Designing an antibody Fv against a Roadblock/LAMTOR2 domain protein

The target is a Roadblock/LAMTOR2 domain-containing protein from the TACK group.

Target sequence: MSLRSDLEAILKDLMSAAGGDLLGCGLVRVDGLPVVSIFSAGIDERRAAAMGATALGTATRLCGELDRGAPRRLMIEGERGNVVIMSVGGELLLIALSSENPNLGLLFMELERAAKRVEEVMGKRRGGK

Starting Fv, numbered sequentially along each chain: VH: EVQLVQSGPELKKPGASVKVSCKASGYNFILYRMNWVRQAPGQGLEWMGWIFGLFGKLTYADDFKGRFVFSLDTSVSTAYLQISSLKAEDTAVYYCERGQDGSNWGQGTLVTVSS VL: DIQVTQSPSSLSASVGDRVTITCITSTDIIDGLNWYQQKPGKVPKLLISGASSLQPGVPSRFSGSGSGTDFTLTISSLQPEDVATYYCLQDLESPYTFGQGTKVEIK

Predicted structure:
Amino acid sequence: MSLRSDLEAILKDLMSAAGGDLLGCGLVRVDGLPVVSIFSAGIDERRAAAMGATALGTATRLCGELDRGAPRRLMIEGERGNVVIMSVGGELLLIALSSENPNLGLLFMELERAAKRVEEVMGKRRGGK
Amino acid sequence: EVQLVQSGPELKKPGASVKVSCKASGYNFILYRMNWVRQAPGQGLEWMGWIFGLFGKLTYADDFKGRFVFSLDTSVSTAYLQISSLKAEDTAVYYCERGQDGSNWGQGTLVTVSS
Amino acid sequence: DIQVTQSPSSLSASVGDRVTITCITSTDIIDGLNWYQQKPGKVPKLLISGASSLQPGVPSRFSGSGSGTDFTLTISSLQPEDVATYYCLQDLESPYTFGQGTKVEIK
């Protein structure tokens, strides 16, 4: 299986596990370049990736300035749903687009599980080779 | 447009230190990582690492952990490479490079280390 | 660390020839491979990003292909101004890794 296929499978499982609360998700490098994603046709993957990385980086600086440590996640509540962004290891981030009223506890749990699976896939290929 | 202007050539003796500067203009300095790349005379390109102001993070390739230090002064949009305890094998051209959304390179800074 | 093996190390070809340069990575990097051109005495210039995306202003005779571990830069019809050393760079994950370079000359 290719690395792209493995990561895409993780994102598909995340979409399933969220029970309809997710409209899309993507794995992005911290420099804003997309790796893999599942977004609707109306979403520009490259722009979403770039803006999502900038948002998390800004949140990281803000938390540092306010002595809050590293952010666990960033959530932006929009009028038509939420944008949730979290770090995956040191060099990736996960972006999720939710419906307006998601089950937040389930959503955050599933995002964390997906992030761990991504870390395992990335780590296994380094360790196995 | 985007410009990266590096400090001029340096001639140093072994054991000395050098600090190369890379002044950026034409973009929001902290939103892009800055890479450092070395090219010894007649040799290929060698990635040294990056520094990323937005996240407050940096990384070094293994061969550059130790005597090589990256830093930023965001007030003047300038990245720095400091090399301590210079050795003859540090003789090279050092480039700064802004990746993502194209690629912009500084003009290079020749550091020559000789007795 | 991801190893990148670039081949050939040098080549000599005639104007108009099709030139092919290959990079092979030690692990799957999806499309995290870039191609740079460095003319003698000049700074490197990005030709292709993300394995196949041609940069603005780069002649269409340059193309990139591949994914996973095997990547190719092709010059469909070599021109005199293409005399340079070409490098690939993997940037999926740190530490980033350049290939050793391919020096292209005209016969």
């Amino acid at each position: 299986m290719s690395l792209r296929s493995d990561l895409e499978a993780i994102l598909k499982d995340l979409m399933s596990a969220a029970g309809g609360d997710l409209l899309g998700c993507g794995l992005v490098r911290v420099d804003g370049l997309p790796v893999v994603s599942i977004f609707s046709a109306g979403i520009d993957e490259r722009r979403a990736a770039a803006m999502g990385a900038t948002a998390l980086g800004t949140a990281t600086r803000l938390c540092g300035e306010l002595d809050r440590g590293a952010p666990r996640r960033l959530m932006i509540e929009g009028e038509r749903g939420n944008v949730v962004i979290m770090s995956v290891g040191g060099e990736l981030l996960l972006i999720a687009l939710s419906s307006e009223n998601p089950n937040l506890g389930l959503l955050f749990m599933e995002l964390e599980r997906a992030a761990k699976r991504v870390e395992e896939v990335m780590g296994k290929r380094r360790g196995g080779k | 447009e985007v410009q990266l202007v590096q400090s001029g050539p340096e001639l140093k003796k072994p054991g000395a230190s050098v600090k190369v500067s890379c002044k950026a203009s034409g973009y929001n300095f902290i939103l892009y990582r800055m890479n450092w790349v070395r090219q010894a005379p007649g040799q290929g390109l060698e990635w040294m690492g990056w520094i990323f102001g937005l996240f407050g993070k940096l990384t070094y390739a293994d061969d550059f952990k130790g005597r090589f230090v990256f830093s930023l002064d965001t007030s003047v949009s300038t990245a720095y490479l400091q090399i301590s305890s210079l050795k003859a094998e540090d003789t090279a051209v050092y480039y700064c490079e802004r990746g993502q959304d194209g690629s912009n390179w500084g003009q290079g800074t020749l550091v020559t280390v000789s007795s | 660390d991801i190893q990148v093996t670039q081949s050939p190390s040098s080549l000599s070809a005639s104007v108009g020839d099709r030139v092919t340069i290959t990079c092979i990575t030690s692990t799957d990097i999806i499309d995290g491979l870039n191609w740079y051109q460095q003319k003698p005495g000049k700074v490197p210039k990005l030709l292709i990003s993300g394995a196949s995306s041609l940069q603005p202003g780069v002649p269409s005779r340059f193309s990139g292909s591949g994914s996973g571990t095997d990547f190719t830069l092709t010059i469909s019809s070599l021109q005199p101004e293409d005399v340079a050393t070409y490098y690939c760079l993997q940037d999926l994950e740190s530490p980033y890794t350049f290939g050793q370079g391919t020096k292209v000359e005209i016969k």

All structures here, and all gains, losses and ties in binding, are computed rather than measured.

Q: What does VH F52V do in CDR-H2?

A: It is predicted to be severely deleterious. The phenylalanine rests against target loop residues V30 and D31, whereas the valine variant cannot be placed reliably on the target. A short, branched side chain probably cannot cover the same surface.

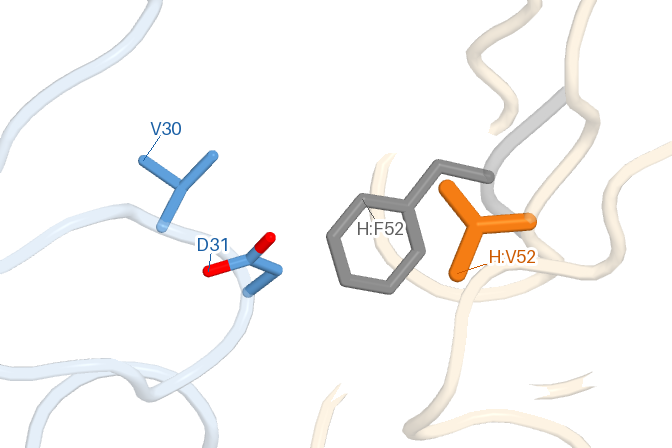
VH F52V near target V30 and D31, with the old side chain gray, the new one orange and target residues blue. Only one of the repeated predictions is pictured each time, with dashes for its possible hydrogen bonds; the text goes by what most predictions agree on, which may be fewer bonds.

Q: How does VH Q100G, in CDR-H3, fare?

A: Computed binding goes up, and this variant becomes the baseline. Glutamine lies against target D31 and hydrogen bonds to its backbone, while glycine only grazes target D31 and L33. Those contacts do not explain the gain, though extra room or backbone freedom might.

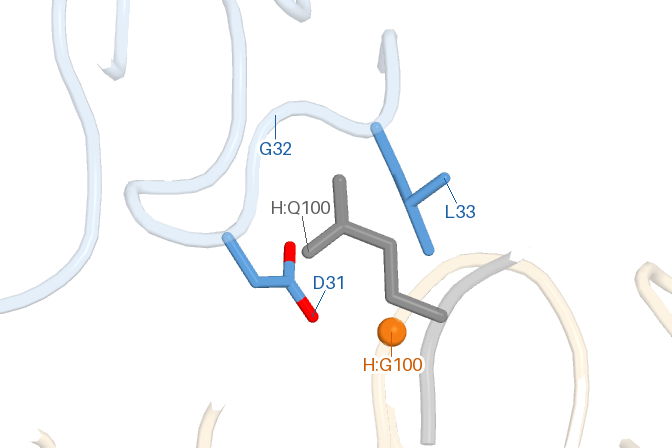
VH Q100G with target D31, G32 and L33.

Q: What about VH F55M together with VL E93L, in CDR-L3?

A: The pair is predicted to diminish binding and is dropped. VH F55 touches target V30, L56 and G57, but methionine keeps only V30. VL E93 gives up salt bridges to target R125 and R126 for leucine packing on M122 and R126. Nearby, VL T27 and D28 lose hydrogen bonds to target R125, while VL D28 gains a salt bridge there and VL S94 a hydrogen bond to target R126. Either mutation could be responsible.

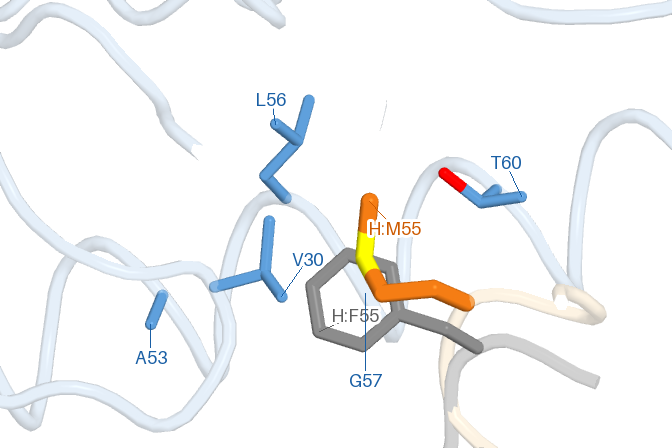
VH F55M with target V30, A53, L56, G57 and T60.

Q: What happens with VH K57D and VH G100Y?

A: This is a much poorer predicted binder. In the baseline, VH K57 hydrogen bonds to the backbone of target G90, and VH G100 makes little contact. The variant has no dependable pose. Aspartate cannot donate lysine's hydrogen bond, and tyrosine may crowd the target's D31 loop, but the two effects cannot be separated.

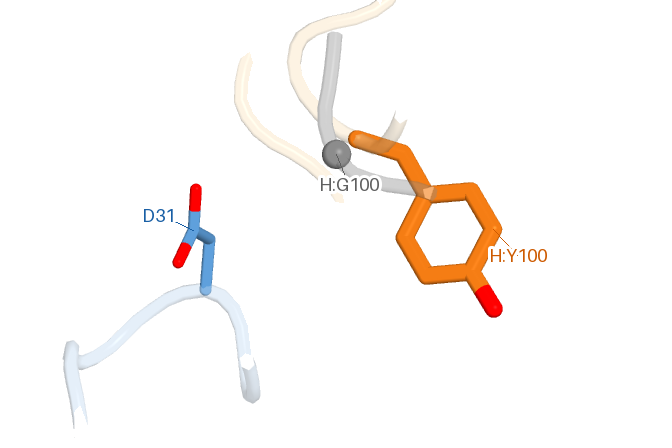
VH G100Y near target D31, overlaid on the earlier design's pose.

Q: How does VH F52V behave alongside VL T27Q, in CDR-L1?

A: The combination is predicted to be highly damaging. The baseline packs VH F52 on target V30 and D31 and hydrogen bonds VL T27 to target R125, while the variant finds no convincing pose. VH F52V had this effect by itself, so we learn little about the glutamine.

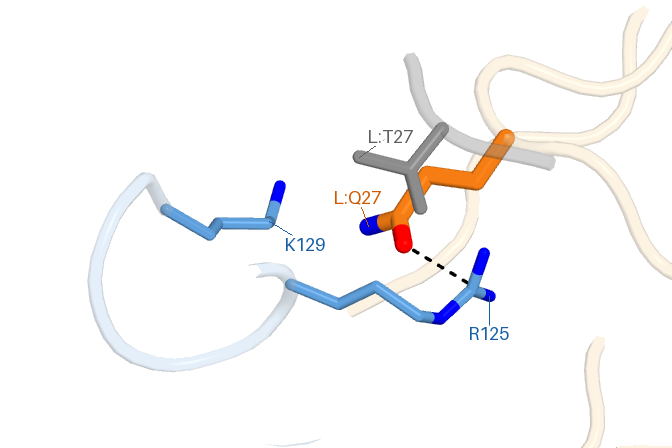
VL T27Q with target R125 and K129.

Q: What follows from VH L54N plus VH G56L?

A: Together they are predicted to boost binding, and both enter the baseline. Asparagine keeps leucine's contact with target G57 and adds a hydrogen bond to the backbone of target A53. At VH 56, where glycine had no lasting contact, leucine lies against target R61. VH L31 also comes to rest on target T54. Both mutations plausibly improve the fit to this helix.

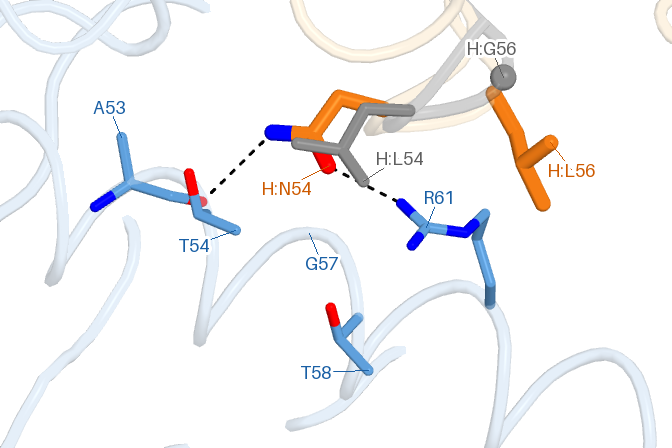
VH L54N and G56L with target A53, T54, G57, T58 and R61.

Q: What is the effect of VH N54D?

A: Computed binding goes down sharply. Asparagine's grip on target A53 and G57 gives way to an uncertain pose. Aspartate has almost the same shape, but it cannot donate a hydrogen bond to a backbone carbonyl. Pressing a negative charge against the helix probably costs more than just losing that bond, since leucine could occupy this spot.

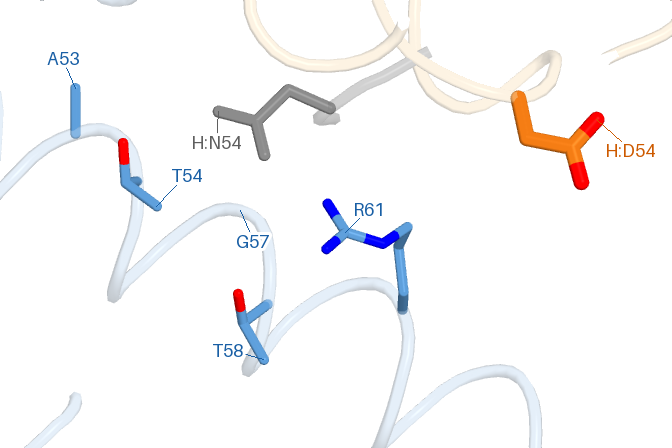
VH N54D near target A53, T54, G57, T58 and R61, overlaid on the earlier design's pose.

Q: And VH G53D with VH K57R?

A: These are predicted to be strongly deleterious. VH 53 goes from brushing target R61 to brushing T60. Arginine at VH 57 packs on target T60 in place of lysine's hydrogen bond to G90. The VH N54 bond to target A53 and the VH D101 salt bridge to target R46 also vanish, suggesting that the heavy chain sits differently.

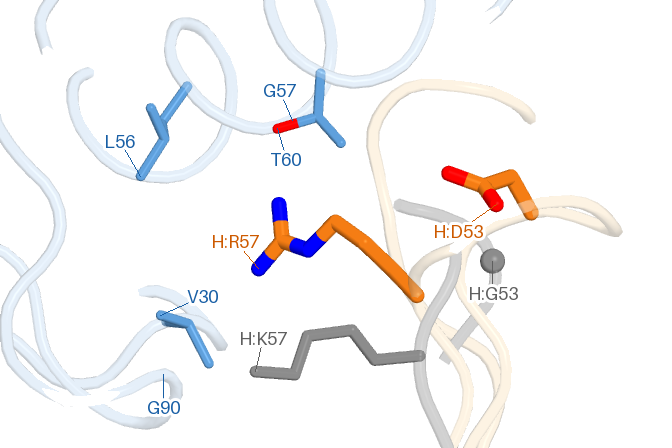
VH G53D and K57R with target V30, L56, G57, T60 and G90.

Q: Where do VH N54Y and VL D91Q lead?

A: They give a far poorer predicted binder, with no trustworthy pose. In the baseline, VH N54 bonds to target A53, and VL D91 holds target R29 through a salt bridge and a backbone hydrogen bond. Tyrosine may be too bulky beside target G57, and glutamine removes the charge pairing.

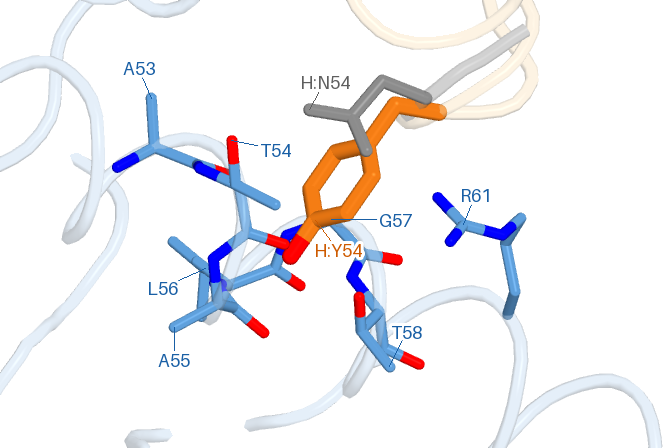
VH N54Y near the target helix from A53 to R61, overlaid on the earlier design's pose.

Q: What comes of VH F52Y and VH F55V?

A: Predicted binding falls steeply. Tyrosine preserves the packing on target V30 and D31 and adds a hydrogen bond to the V30 backbone. Valine, however, only skims target V30 and T60, where phenylalanine covered V30, L56 and G57. VH D101 also loses its salt bridge to target R46. The lost hydrophobic packing is the likelier cause, though neither mutation is tested alone.

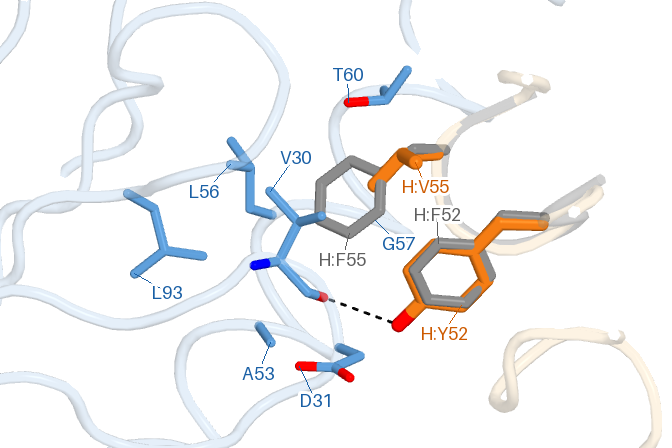
VH F52Y and F55V with target V30, D31, A53, L56, G57, T60 and L93.

Q: What does VL D91S do in CDR-L3?

A: It is predicted to be roughly neutral, and the baseline keeps aspartate. Serine retains the backbone hydrogen bond to target R29 but loses the salt bridge. VH R33 ends up near the like-charged target R29, and VL L92 leaves target M122. The salt bridge thus appears dispensable, which points tentatively to the tyrosine in the earlier VH N54Y, VL D91Q pair.

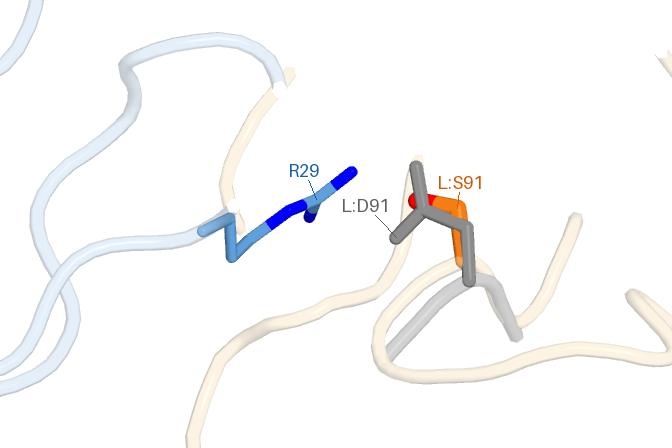
VL D91S with target R29.

Q: How does VH N54M compare with the baseline?

A: It is a poorer predicted binder. Methionine packs on target T54 and G57 but cannot reproduce the hydrogen bond to A53, and VH L31 loses touch with target T54. This supports the idea that a compact, neutral hydrogen bond donor suits the site better than a hydrophobic chain.

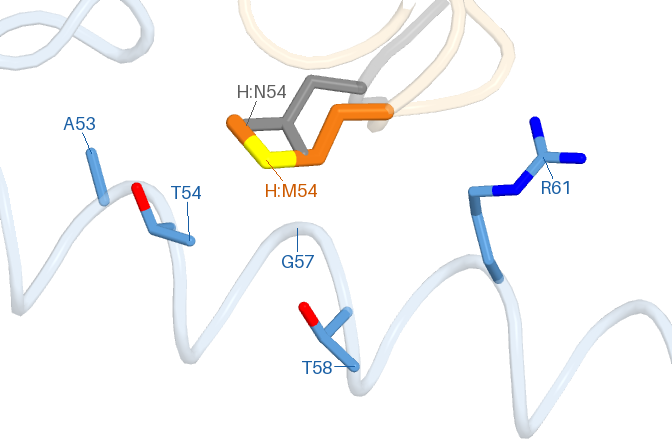
VH N54M with target A53, T54, G57, T58 and R61.

Q: What about VL E93Q with VL S94V?

A: Computed binding goes down, so neither is kept. Glutamine trades the salt bridge to target R126 for packing and a hydrogen bond at target M122. Valine keeps the backbone bond to target E91, packs on it and adds a backbone bond to target R126, but lacks serine's side-chain bond to E91. The new contacts apparently do not repay the lost polar ones.

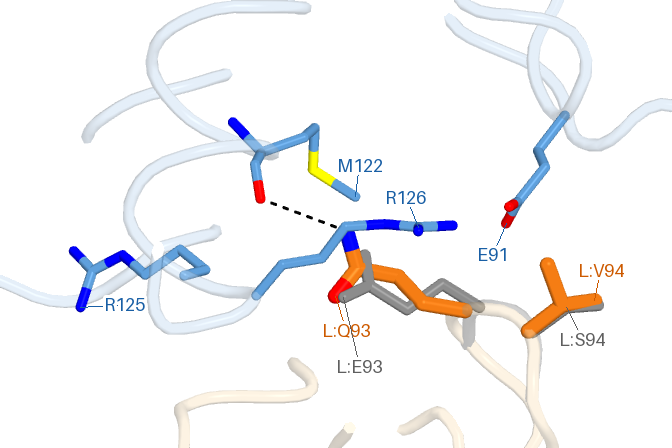
VL E93Q and S94V with target E91, M122, R125 and R126.

Q: What happens with VH R33Y, in CDR-H1, and VL S94Y?

A: The pair is predicted to be very damaging. The baseline has a salt bridge from VH R33 to target D31 and hydrogen bonds from VL S94 to target E91, while the variant has no well-defined pose. One or both rings may be too large for these sites.

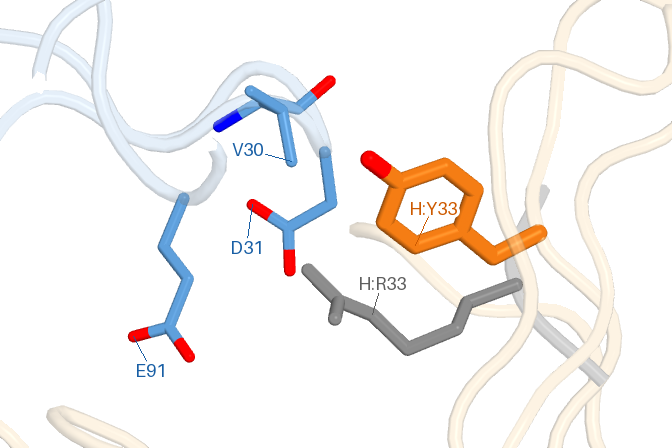
VH R33Y with target V30, D31 and E91.

Q: How do VH R33I and VH L56M fare?

A: They are predicted to be advantageous, and both join the baseline. Isoleucine packs on target D31 in place of the salt bridge, so that charge pair is not essential. Methionine keeps leucine's contact with target R61 and extends to T60. Broader packing may explain the gain, but it cannot be assigned to either mutation.

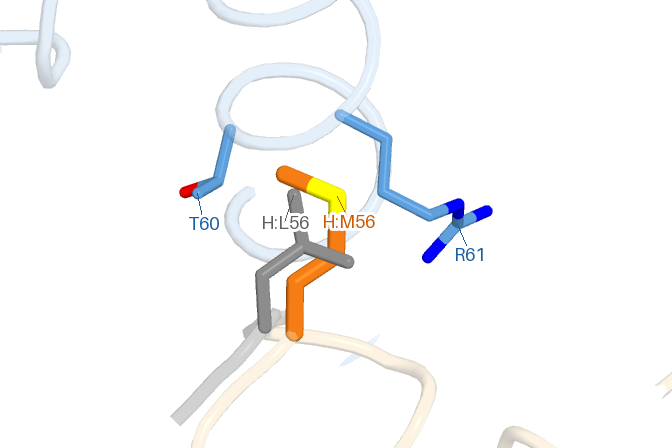
VH L56M with target T60 and R61.

The best design carries VH R33I, L54N, G56M and Q100G with an unchanged VL. It is a far better predicted binder than the starting Fv, and its interface is modelled with confidence.

Final sequence: VH: EVQLVQSGPELKKPGASVKVSCKASGYNFILYIMNWVRQAPGQGLEWMGWIFGNFMKLTYADDFKGRFVFSLDTSVSTAYLQISSLKAEDTAVYYCERGGDGSNWGQGTLVTVSS VL: DIQVTQSPSSLSASVGDRVTITCITSTDIIDGLNWYQQKPGKVPKLLISGASSLQPGVPSRFSGSGSGTDFTLTISSLQPEDVATYYCLQDLESPYTFGQGTKVEIK

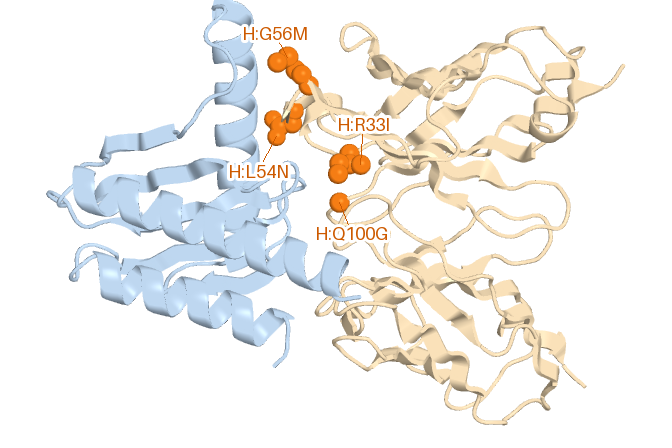
The final complex, with the target pale blue, the binder pale orange and side chains that differ from the start as orange spheres.

For this target, the predictions favor an interface built around CDR-H2. Phenylalanines at VH 52 and 55 cover target V30, D31, L56, G57 and L93. VH 54 prefers a small, neutral amide that bonds to target A53 and R61, and VH 56 suits a flexible hydrophobic chain across target T60 and R61. Isoleucine at VH 33, lysine at VH 57 and glycine at VH 100 complete the preferred set, with VH D101 pairing with target R46.

On the light chain, the predictions favor keeping the polar partners: VL E93 for target R125 and R126, and VL S94 for target E91. VL D31 pairs with target R4 but is untested, while VL 91 accepts either aspartate or serine.

The clearest things to avoid are valine at VH 52 and aspartate or methionine at VH 54. Evidence from paired mutations also argues, less firmly, against replacing VH F55, G53 or K57, neutralizing VL E93, or placing tyrosine at VH 33, 54 or 100 or VL 94.